Biochemist: The target is a nucleotidyltransferase domain-containing protein from Cytophagia: MIYKMVHRNTIFKQVRNVVHSFDPQARIILFGSRARGDHRQDSDWDFMVLTEKEFDWKQESDFRNKVYYDIELKTDAVIYATIENQKNWEIYKNADPFYINIAKEGVEI

The starting nanobody, numbered sequentially, is: QVQLVESGGGLVQAEGSLRLSCLVSGDVPSMRNVGWYRQAPGKQREFVARIFRDDDIYYADSVRGRFTISKDNSKKTLYLQMGSLQPEDTAVYYCRLYGTFAYWGQGTQVTVSS

A model of the two together, with the target as the first chain:
């Protein structure tokens, strides 16, 4: 891929643009190695997207396509976004170790 | 679309073992975030186990040391090896795949007799 280095702020801006085009009120949390700071240059970007909206399979496909065309294709970044209901997040961050770790180490963008 | 089909449930005596399988089919970009949940009659669905990124494995305290989650990415199959089963493990077990949107299977019944 042509783009080998991408600024963190560029990725955050583009992720916010895509996510907020689907839900302007969604919260976005970076997690994983890029939140901890122990990532490699080619490490994935893991985001948790918290929303009160419900998505169907077509909206999921549209979201994935927009991430690909607006971000991944232009930046050579690999973006994984997990969409979760905000109410479920409030429960899981106290009961599911995966969500507990995101609440502890994540960076809200 | 994505489908998840669980199998391997059944009736087992206390202290017994079962192995659950979950076949994932359809246009799945990855098995990156997968897990098992369960729901006993009259109770809320609860977390059991999860694999994230092949190497981050999580368990509920109630099953740690007794259950083992694993997957085969090439077969698109998620597994739950359940040992030292107790009557309180009786539940419908669901696999879950997280893509952008979470997917659930239909569930498989596990019944542990005393």
């Amino acid at each position: 891929m042509i783009y080998k280095m991408v600024h963190r702020n560029t990725i955050f801006k583009q992720v916010r643009n895509v996510v907020h085009s689907f839900d302007p009120q969604a919260r976005i949390i970076l997690f994983g190695s890029r939140a901890r700071g122990d990532h490699r240059q080619d490490s994935d970007w893991d985001f948790m997207v918290l929303t009160e909206k419900e998505f169907d399979w077509k909206q999921e496909s549209d979201f994935r396509n927009k991430v690909y065309y607006d971000i991944e294709l232009k930046t050579d970044a690999v973006i994984y976004a997990t969409i979760e209901n905000q109410k479920n997040w409030e429960i899981y961050k106290n009961a599911d170790p995966f969500y507990i770790n995101i609440a502890k180490e994540g960076v809200e963008i | 679309q994505v489908q998840l089909v669980e199998s391997g449930g059944g009736l087992v005596q206390a202290e017994g073992s079962l192995r659950l399988s979950c076949l994932v089919s359809g246009d799945v970009p990855s098995m990156r975030n997968v897990g098992w949940y369960r729901q006993a009659p009259g109770k809320q669905r609860e977390f059991v186990a999860r694999i994230f990124r092949d190497d981050d494995i999580y368990y509920a305290d109630s099953v740690r040391g007794r259950f083992t989650i694993s997957k085969d990415n090439s077969k698109k199959t998620l597994y739950l090896q359940m040992g030292s089963l107790q009557p309180e493990d009786t539940a419908v077990y669901y696999c879950r795949l997280y893509g952008t949107f979470a997917y659930w299977g239909q569930g498989t019944q596990v019944t542990v007799s005393s």

Structural biologist: All the structures and outcomes we discuss are computed predictions of the interface, not measurements.

Biochemist: The first design pairs R53L with Y58E in CDR2. Binder Arg53 forms a salt bridge with target Asp46, and binder Tyr58 rests against target Pro97 and Phe98. What happens?

Structural biologist: Predicted affinity falls relative to the starting nanobody, our reference. No reliable binding pose emerges. Losing either the charge pair or the aromatic packing could be responsible.

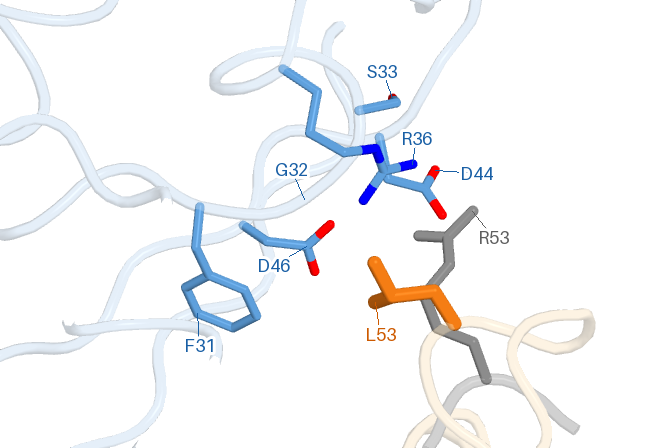
R53L, with the old side chain gray, the new one orange, and target residues including Arg36, Asp44 and Asp46 blue. Dashes in these pictures mark polar contacts in a single prediction; some don't hold up in repeat predictions, and the text doesn't count them.

Biochemist: What about T100S with F101W in CDR3? Binder Thr100 touches target Glu60, Phe63 and Ile83, while binder Phe101 touches target Phe55 and Glu60.

Structural biologist: Predicted affinity is about the same, so neither is kept. Serine preserves a backbone hydrogen bond with target Ile83 but loses packing, while tryptophan adds target Thr51 and Ile83. The effects may cancel.

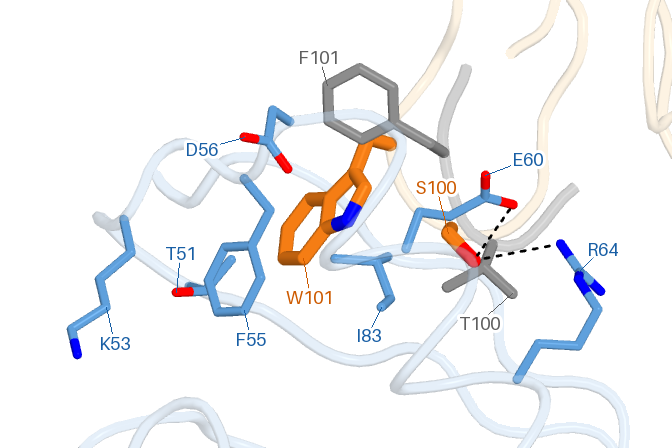
T100S and F101W near target Phe55, Glu60 and Ile83.

Biochemist: And R32Y with N33R in CDR1? Binder Arg32 pairs with target Asp44 and Asp46 and touches Tyr80; binder Asn33 only grazes target Thr82 and Phe98.

Structural biologist: The modelled interface deteriorates. The nanobody cannot be placed confidently, and the two substitutions' effects cannot be separated.

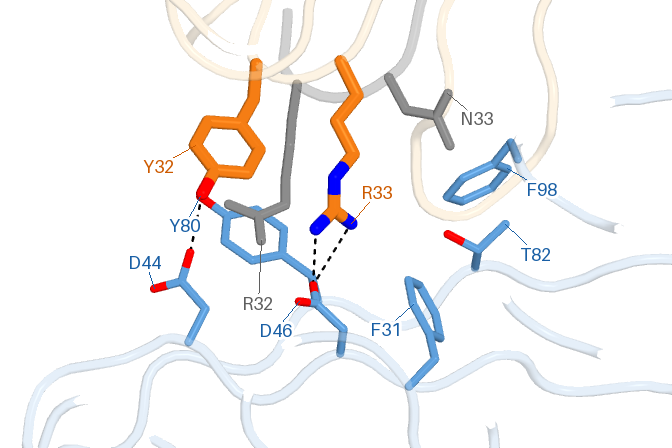
R32Y and N33R near target Asp44, Asp46, Tyr80 and Thr82.

Biochemist: How about P29M with Y58T? In CDR1, binder Pro29 leans on target Arg64, while binder Tyr58 covers target Pro97 and Phe98.

Structural biologist: This design is predicted to diminish binding, and its pose is uncertain. Proline may shape the loop, or threonine may be too small to replace a ring.

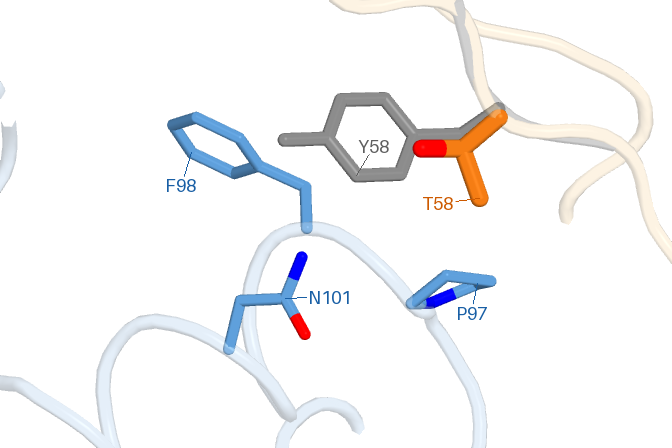
Y58T, overlaid on the earlier pose, near target Pro97 and Phe98.

Biochemist: What does T100H do alone, where threonine meets target Glu60, Phe63 and Ile83?

Structural biologist: Predicted affinity increases, making this design the reference. Histidine retains the backbone hydrogen bonds to target Glu60 and Ile83, lies against Phe63 and Arg64, and adds a hydrogen bond to the backbone of Ala81. Its polar ring probably fills this partly hydrophobic site better while reaching another bonding partner.

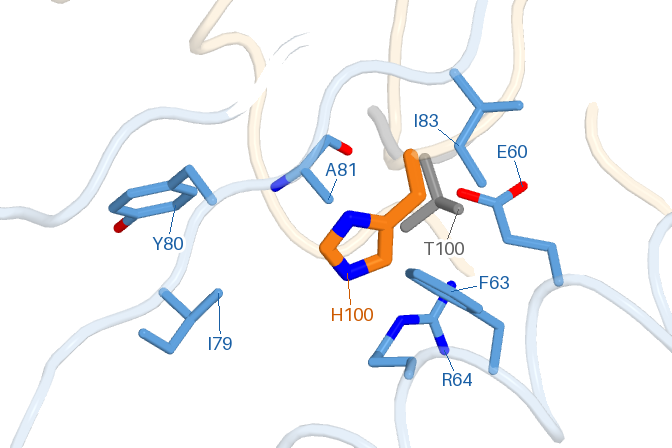
T100H among target Glu60, Phe63, Arg64, Ala81 and Ile83.

Biochemist: And Y98F in CDR3? Binder Tyr98 contacts target Thr82 and hydrogen-bonds to target Tyr99.

Structural biologist: The modelled interface improves, and Y98F joins the reference. The ring sits against target Thr82 and Glu84, and binder Arg96 now hydrogen-bonds to target Tyr99. The hydroxyl seems dispensable because a neighbour takes over its partner.

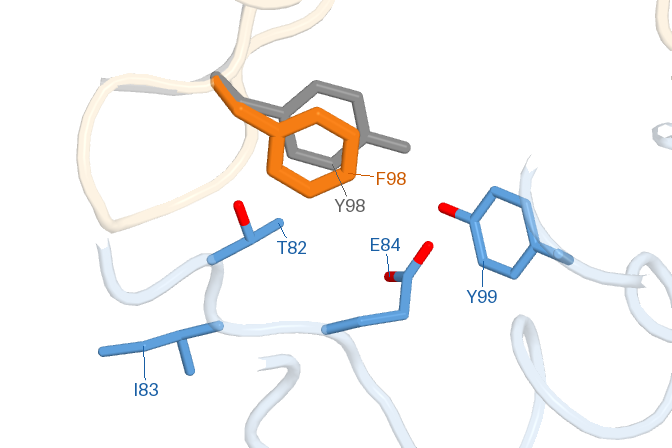
Y98F beside target Thr82, Glu84 and Tyr99.

Biochemist: What about H100K, replacing the ring nestled against target Glu60, Phe63, Arg64, Ala81 and Ile83?

Structural biologist: Predicted affinity falls sharply, with no dependable pose. Although target Glu60 is acidic, lysine may be repelled by target Arg64 or fit poorly among the hydrophobic neighbours.

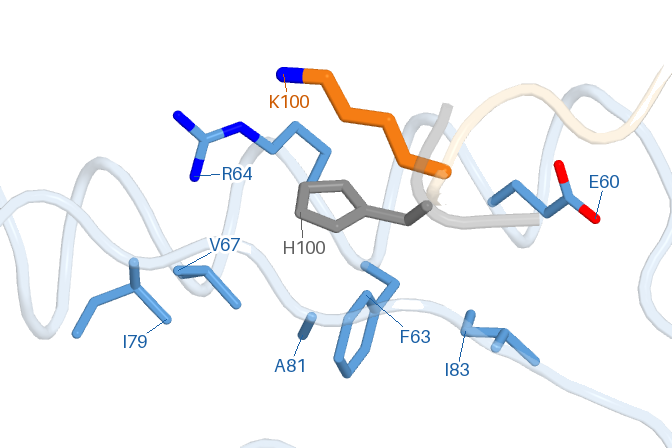
H100K among target Glu60, Phe63, Arg64 and Ile83.

Biochemist: How does Y58R fare, where tyrosine covers target Pro97 and Phe98?

Structural biologist: The modelled interface deteriorates markedly. Arginine keeps only target Pro97. Elsewhere, binder Phe98 trades target Glu84 for Tyr99, and binder His100 loses target Glu60, suggesting that removing this ring disturbs CDR3 too.

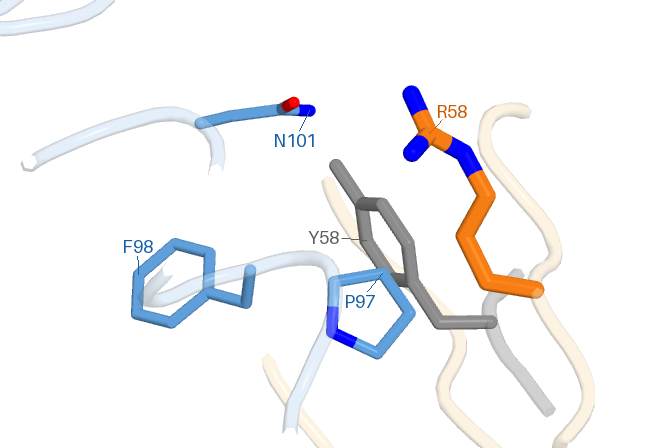
Y58R beside target Pro97, Phe98 and Asn101.

Biochemist: And Y58D, putting an acid against those same two target rings?

Structural biologist: Predicted affinity decreases greatly. There is no trustworthy pose, but a short, charged side chain is probably a poor match for this nonpolar patch.

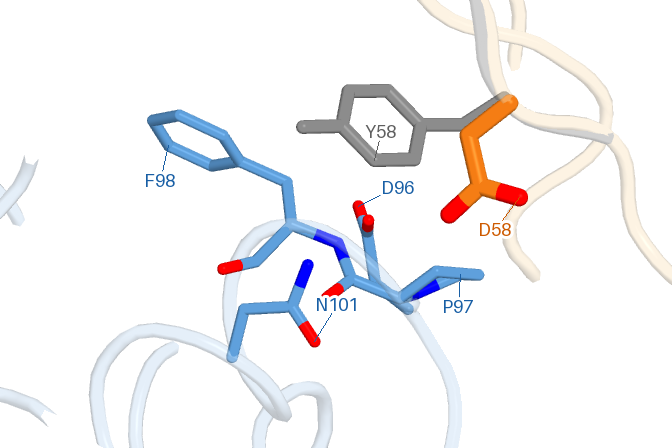
Y58D, overlaid on the earlier pose, near target Asp96, Pro97 and Phe98.

Biochemist: Binder Phe98 lies against target Thr82 and Glu84. What does F98R do?

Structural biologist: It is predicted to diminish binding severely, leaving the pose unresolved. Target Glu84 already pairs with binder Arg96, so another arginine may crowd like charges together while sacrificing ring packing.

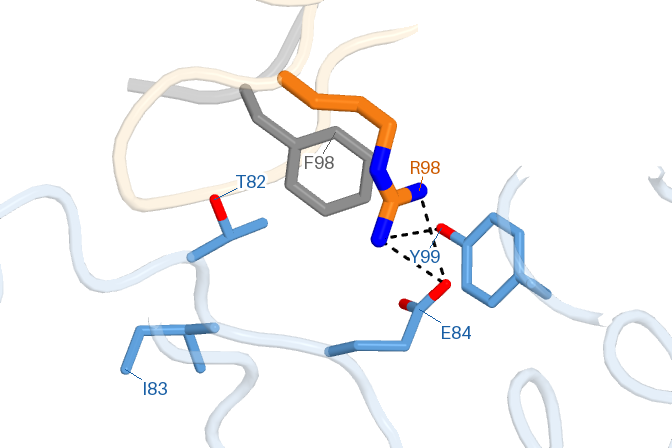
F98R near target Thr82, Glu84 and Tyr99.

Biochemist: What about R50S with F98M? In CDR2, binder Arg50 pairs with target Asp96 and touches target Phe98; the binder's own Phe98 meets target Thr82 and Glu84.

Structural biologist: Predicted affinity falls steeply. Serine makes no stable contact, methionine shifts to target Phe98, and binder Arg53 ends up near the like-charged target Arg36. The lost salt bridge is a plausible cause, though neither substitution is isolated.

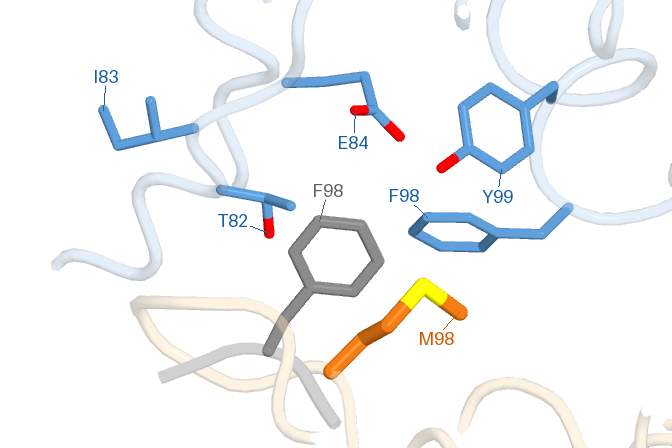
F98M near target Thr82, Glu84, Phe98 and Tyr99.

Biochemist: And F52D in CDR2, where the binder's ring meets target Phe31 and Phe98?

Structural biologist: The modelled interface deteriorates badly, and no convincing pose remains. Aspartate probably disrupts an aromatic cluster and brings negative charge close to target Asp46.

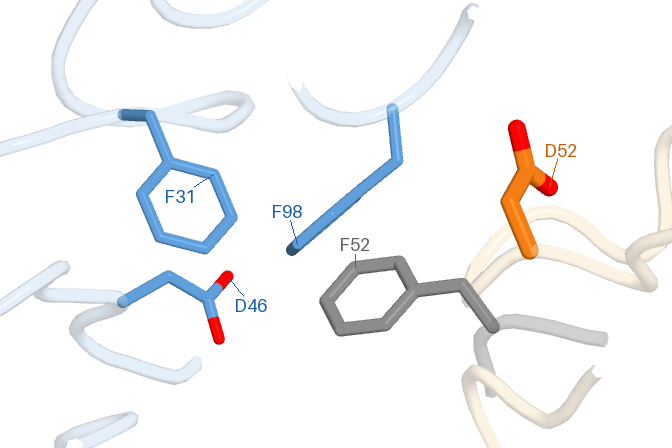
F52D near target Phe31, Asp46 and Phe98.

Biochemist: What does Y58K do to the tyrosine's contact with target Pro97 and Phe98?

Structural biologist: Predicted affinity decreases substantially. Like arginine, lysine holds only target Pro97, and binder His100 again loses target Glu60. A flexible, charged chain apparently cannot replace a flat ring.

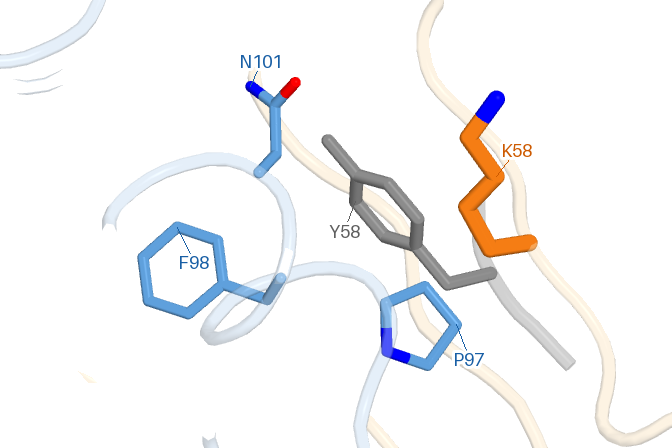
Y58K beside target Pro97, Phe98 and Asn101.

Biochemist: How about Y58F with Y103F? Binder Tyr58 covers that same patch, while Tyr103 in CDR3 touches target Trp57 and hydrogen-bonds to target Glu60.

Structural biologist: Together they are predicted to boost binding, and both enter the reference. Binder Phe58 keeps both partners, binder Phe103 rests against target Trp57 and Glu60, and the binder's framework Gln44 gains target Ile91. Rings without hydroxyls may be easier to bury, but neither substitution can be credited alone.

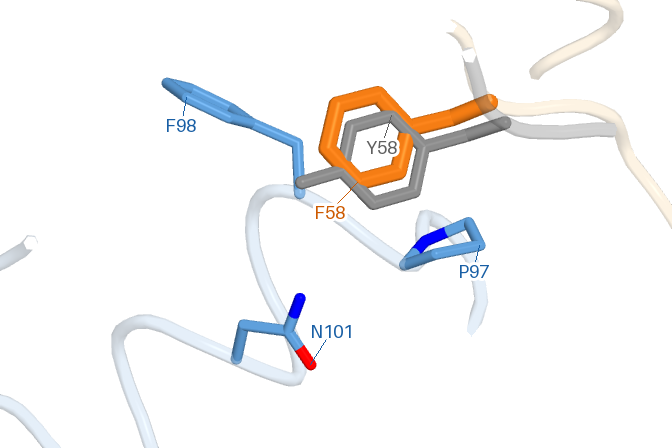
Y58F beside target Pro97, Phe98 and Asn101.

Biochemist: And F103G, at the ring now touching target Trp57 and Glu60?

Structural biologist: Predicted affinity falls a long way, with no reliable placement. Glycine removes the packing surface and may also loosen the end of CDR3.

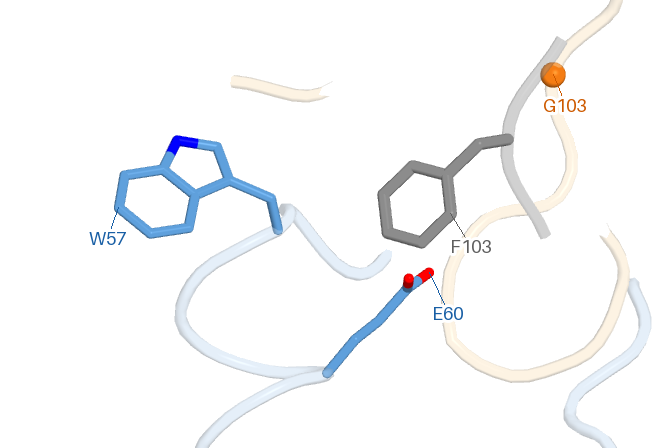
F103G near target Trp57 and Glu60.

Biochemist: What about F58Y with H100K? Binder Phe58 covers target Pro97 and Phe98, and binder His100 occupies the site around target Phe63 and Arg64.

Structural biologist: The modelled interface deteriorates greatly, and the pose is uncertain. Lysine is the likelier cause, since earlier references accommodate tyrosine at position 58.

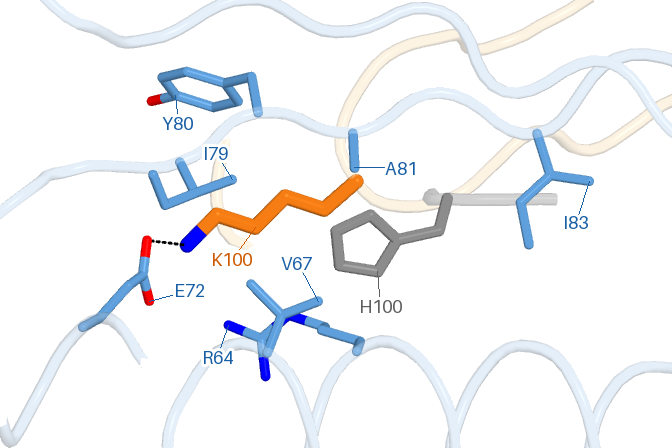
H100K near target Arg64, Val67, Ala81 and Ile83.

Biochemist: And H100K alone on this reference, replacing that histidine and its bond to target Ala81?

Structural biologist: Again predicted affinity decreases sharply, without a credible pose. Lysine alone is enough, which suggests that the site prefers histidine's shape and hydrogen bonding to a full positive charge.

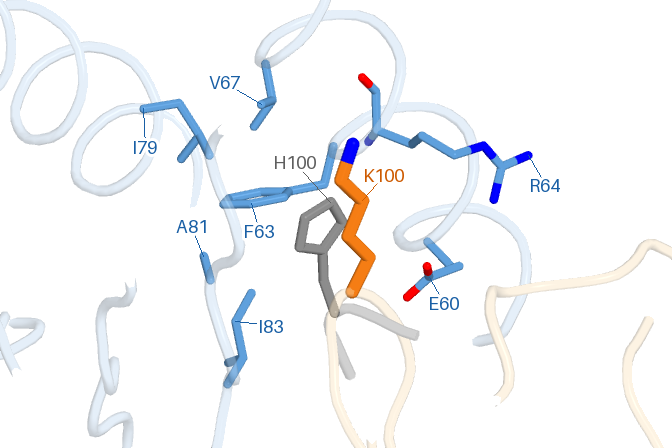
H100K, overlaid on the earlier pose, near target Glu60, Phe63 and Arg64.

Biochemist: What happens with R32D, where the binder's arginine pairs with target Asp44 and Asp46 and touches Tyr80?

Structural biologist: Predicted affinity barely changes, and the reference stays. Aspartate loses both salt bridges but touches and hydrogen-bonds to target Tyr80. The contacts do not fully explain this tolerance; perhaps those bridges contribute little.

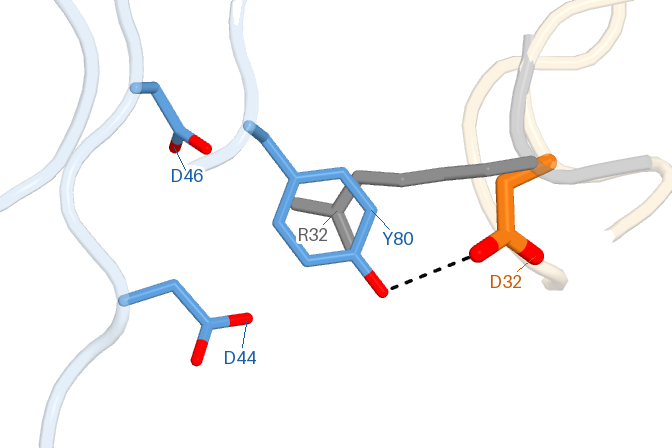
R32D near target Asp44, Asp46 and Tyr80.

Biochemist: And G99S in CDR3, where glycine only brushes target Glu60 and Ala81?

Structural biologist: Predicted binding holds roughly steady, so glycine stays. Serine hydrogen-bonds to target Glu60 and Arg64, while binder Arg96 loses its bond to target Tyr99. The new bonds may merely offset that loss and the cost of shedding water.

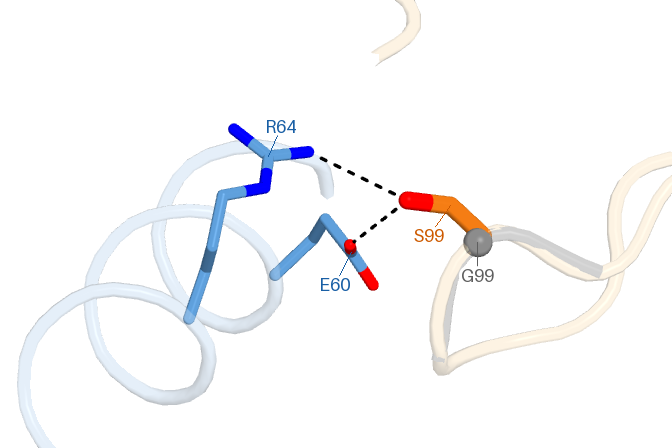
G99S beside target Glu60 and Arg64.

Biochemist: Which design is best overall?

Structural biologist: The one carrying Y58F, Y98F, T100H and Y103F. Its predicted binding is far better than at the start, and its interface is modelled with moderate confidence. Its sequence is: QVQLVESGGGLVQAEGSLRLSCLVSGDVPSMRNVGWYRQAPGKQREFVARIFRDDDIFYADSVRGRFTISKDNSKKTLYLQMGSLQPEDTAVYYCRLFGHFAFWGQGTQVTVSS

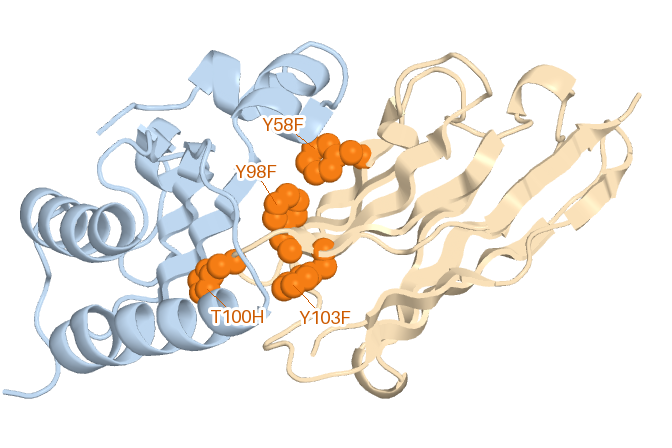
The final complex, with the target pale blue, the binder pale orange and the substituted side chains as orange spheres.

Biochemist: So what does this target want from a binder?

Structural biologist: The predictions favor rings at the main packing sites. In CDR2, binder Phe52 and Phe58 cover the patch formed by target Phe31, Pro97 and Phe98. In CDR3, binder Phe98 meets target Thr82 and Glu84, while binder Phe101 and Phe103 cover the region around target Phe55, Trp57 and Glu60. Binder position 100 favors histidine, which combines packing with a hydrogen bond to the target's backbone.

Binder Arg50, Arg53 and Arg96 pair with target Asp96, Asp46 and Glu84, respectively, although their individual worth is untested. Positions 32 and 99 tolerate aspartate and serine without clear gain. The predictions argue against charged side chains at 58, aspartate at 52, arginine at 98, lysine at 100 and glycine at 103. Even beside an acidic target residue, they favor a well-fitting ring over an added positive charge.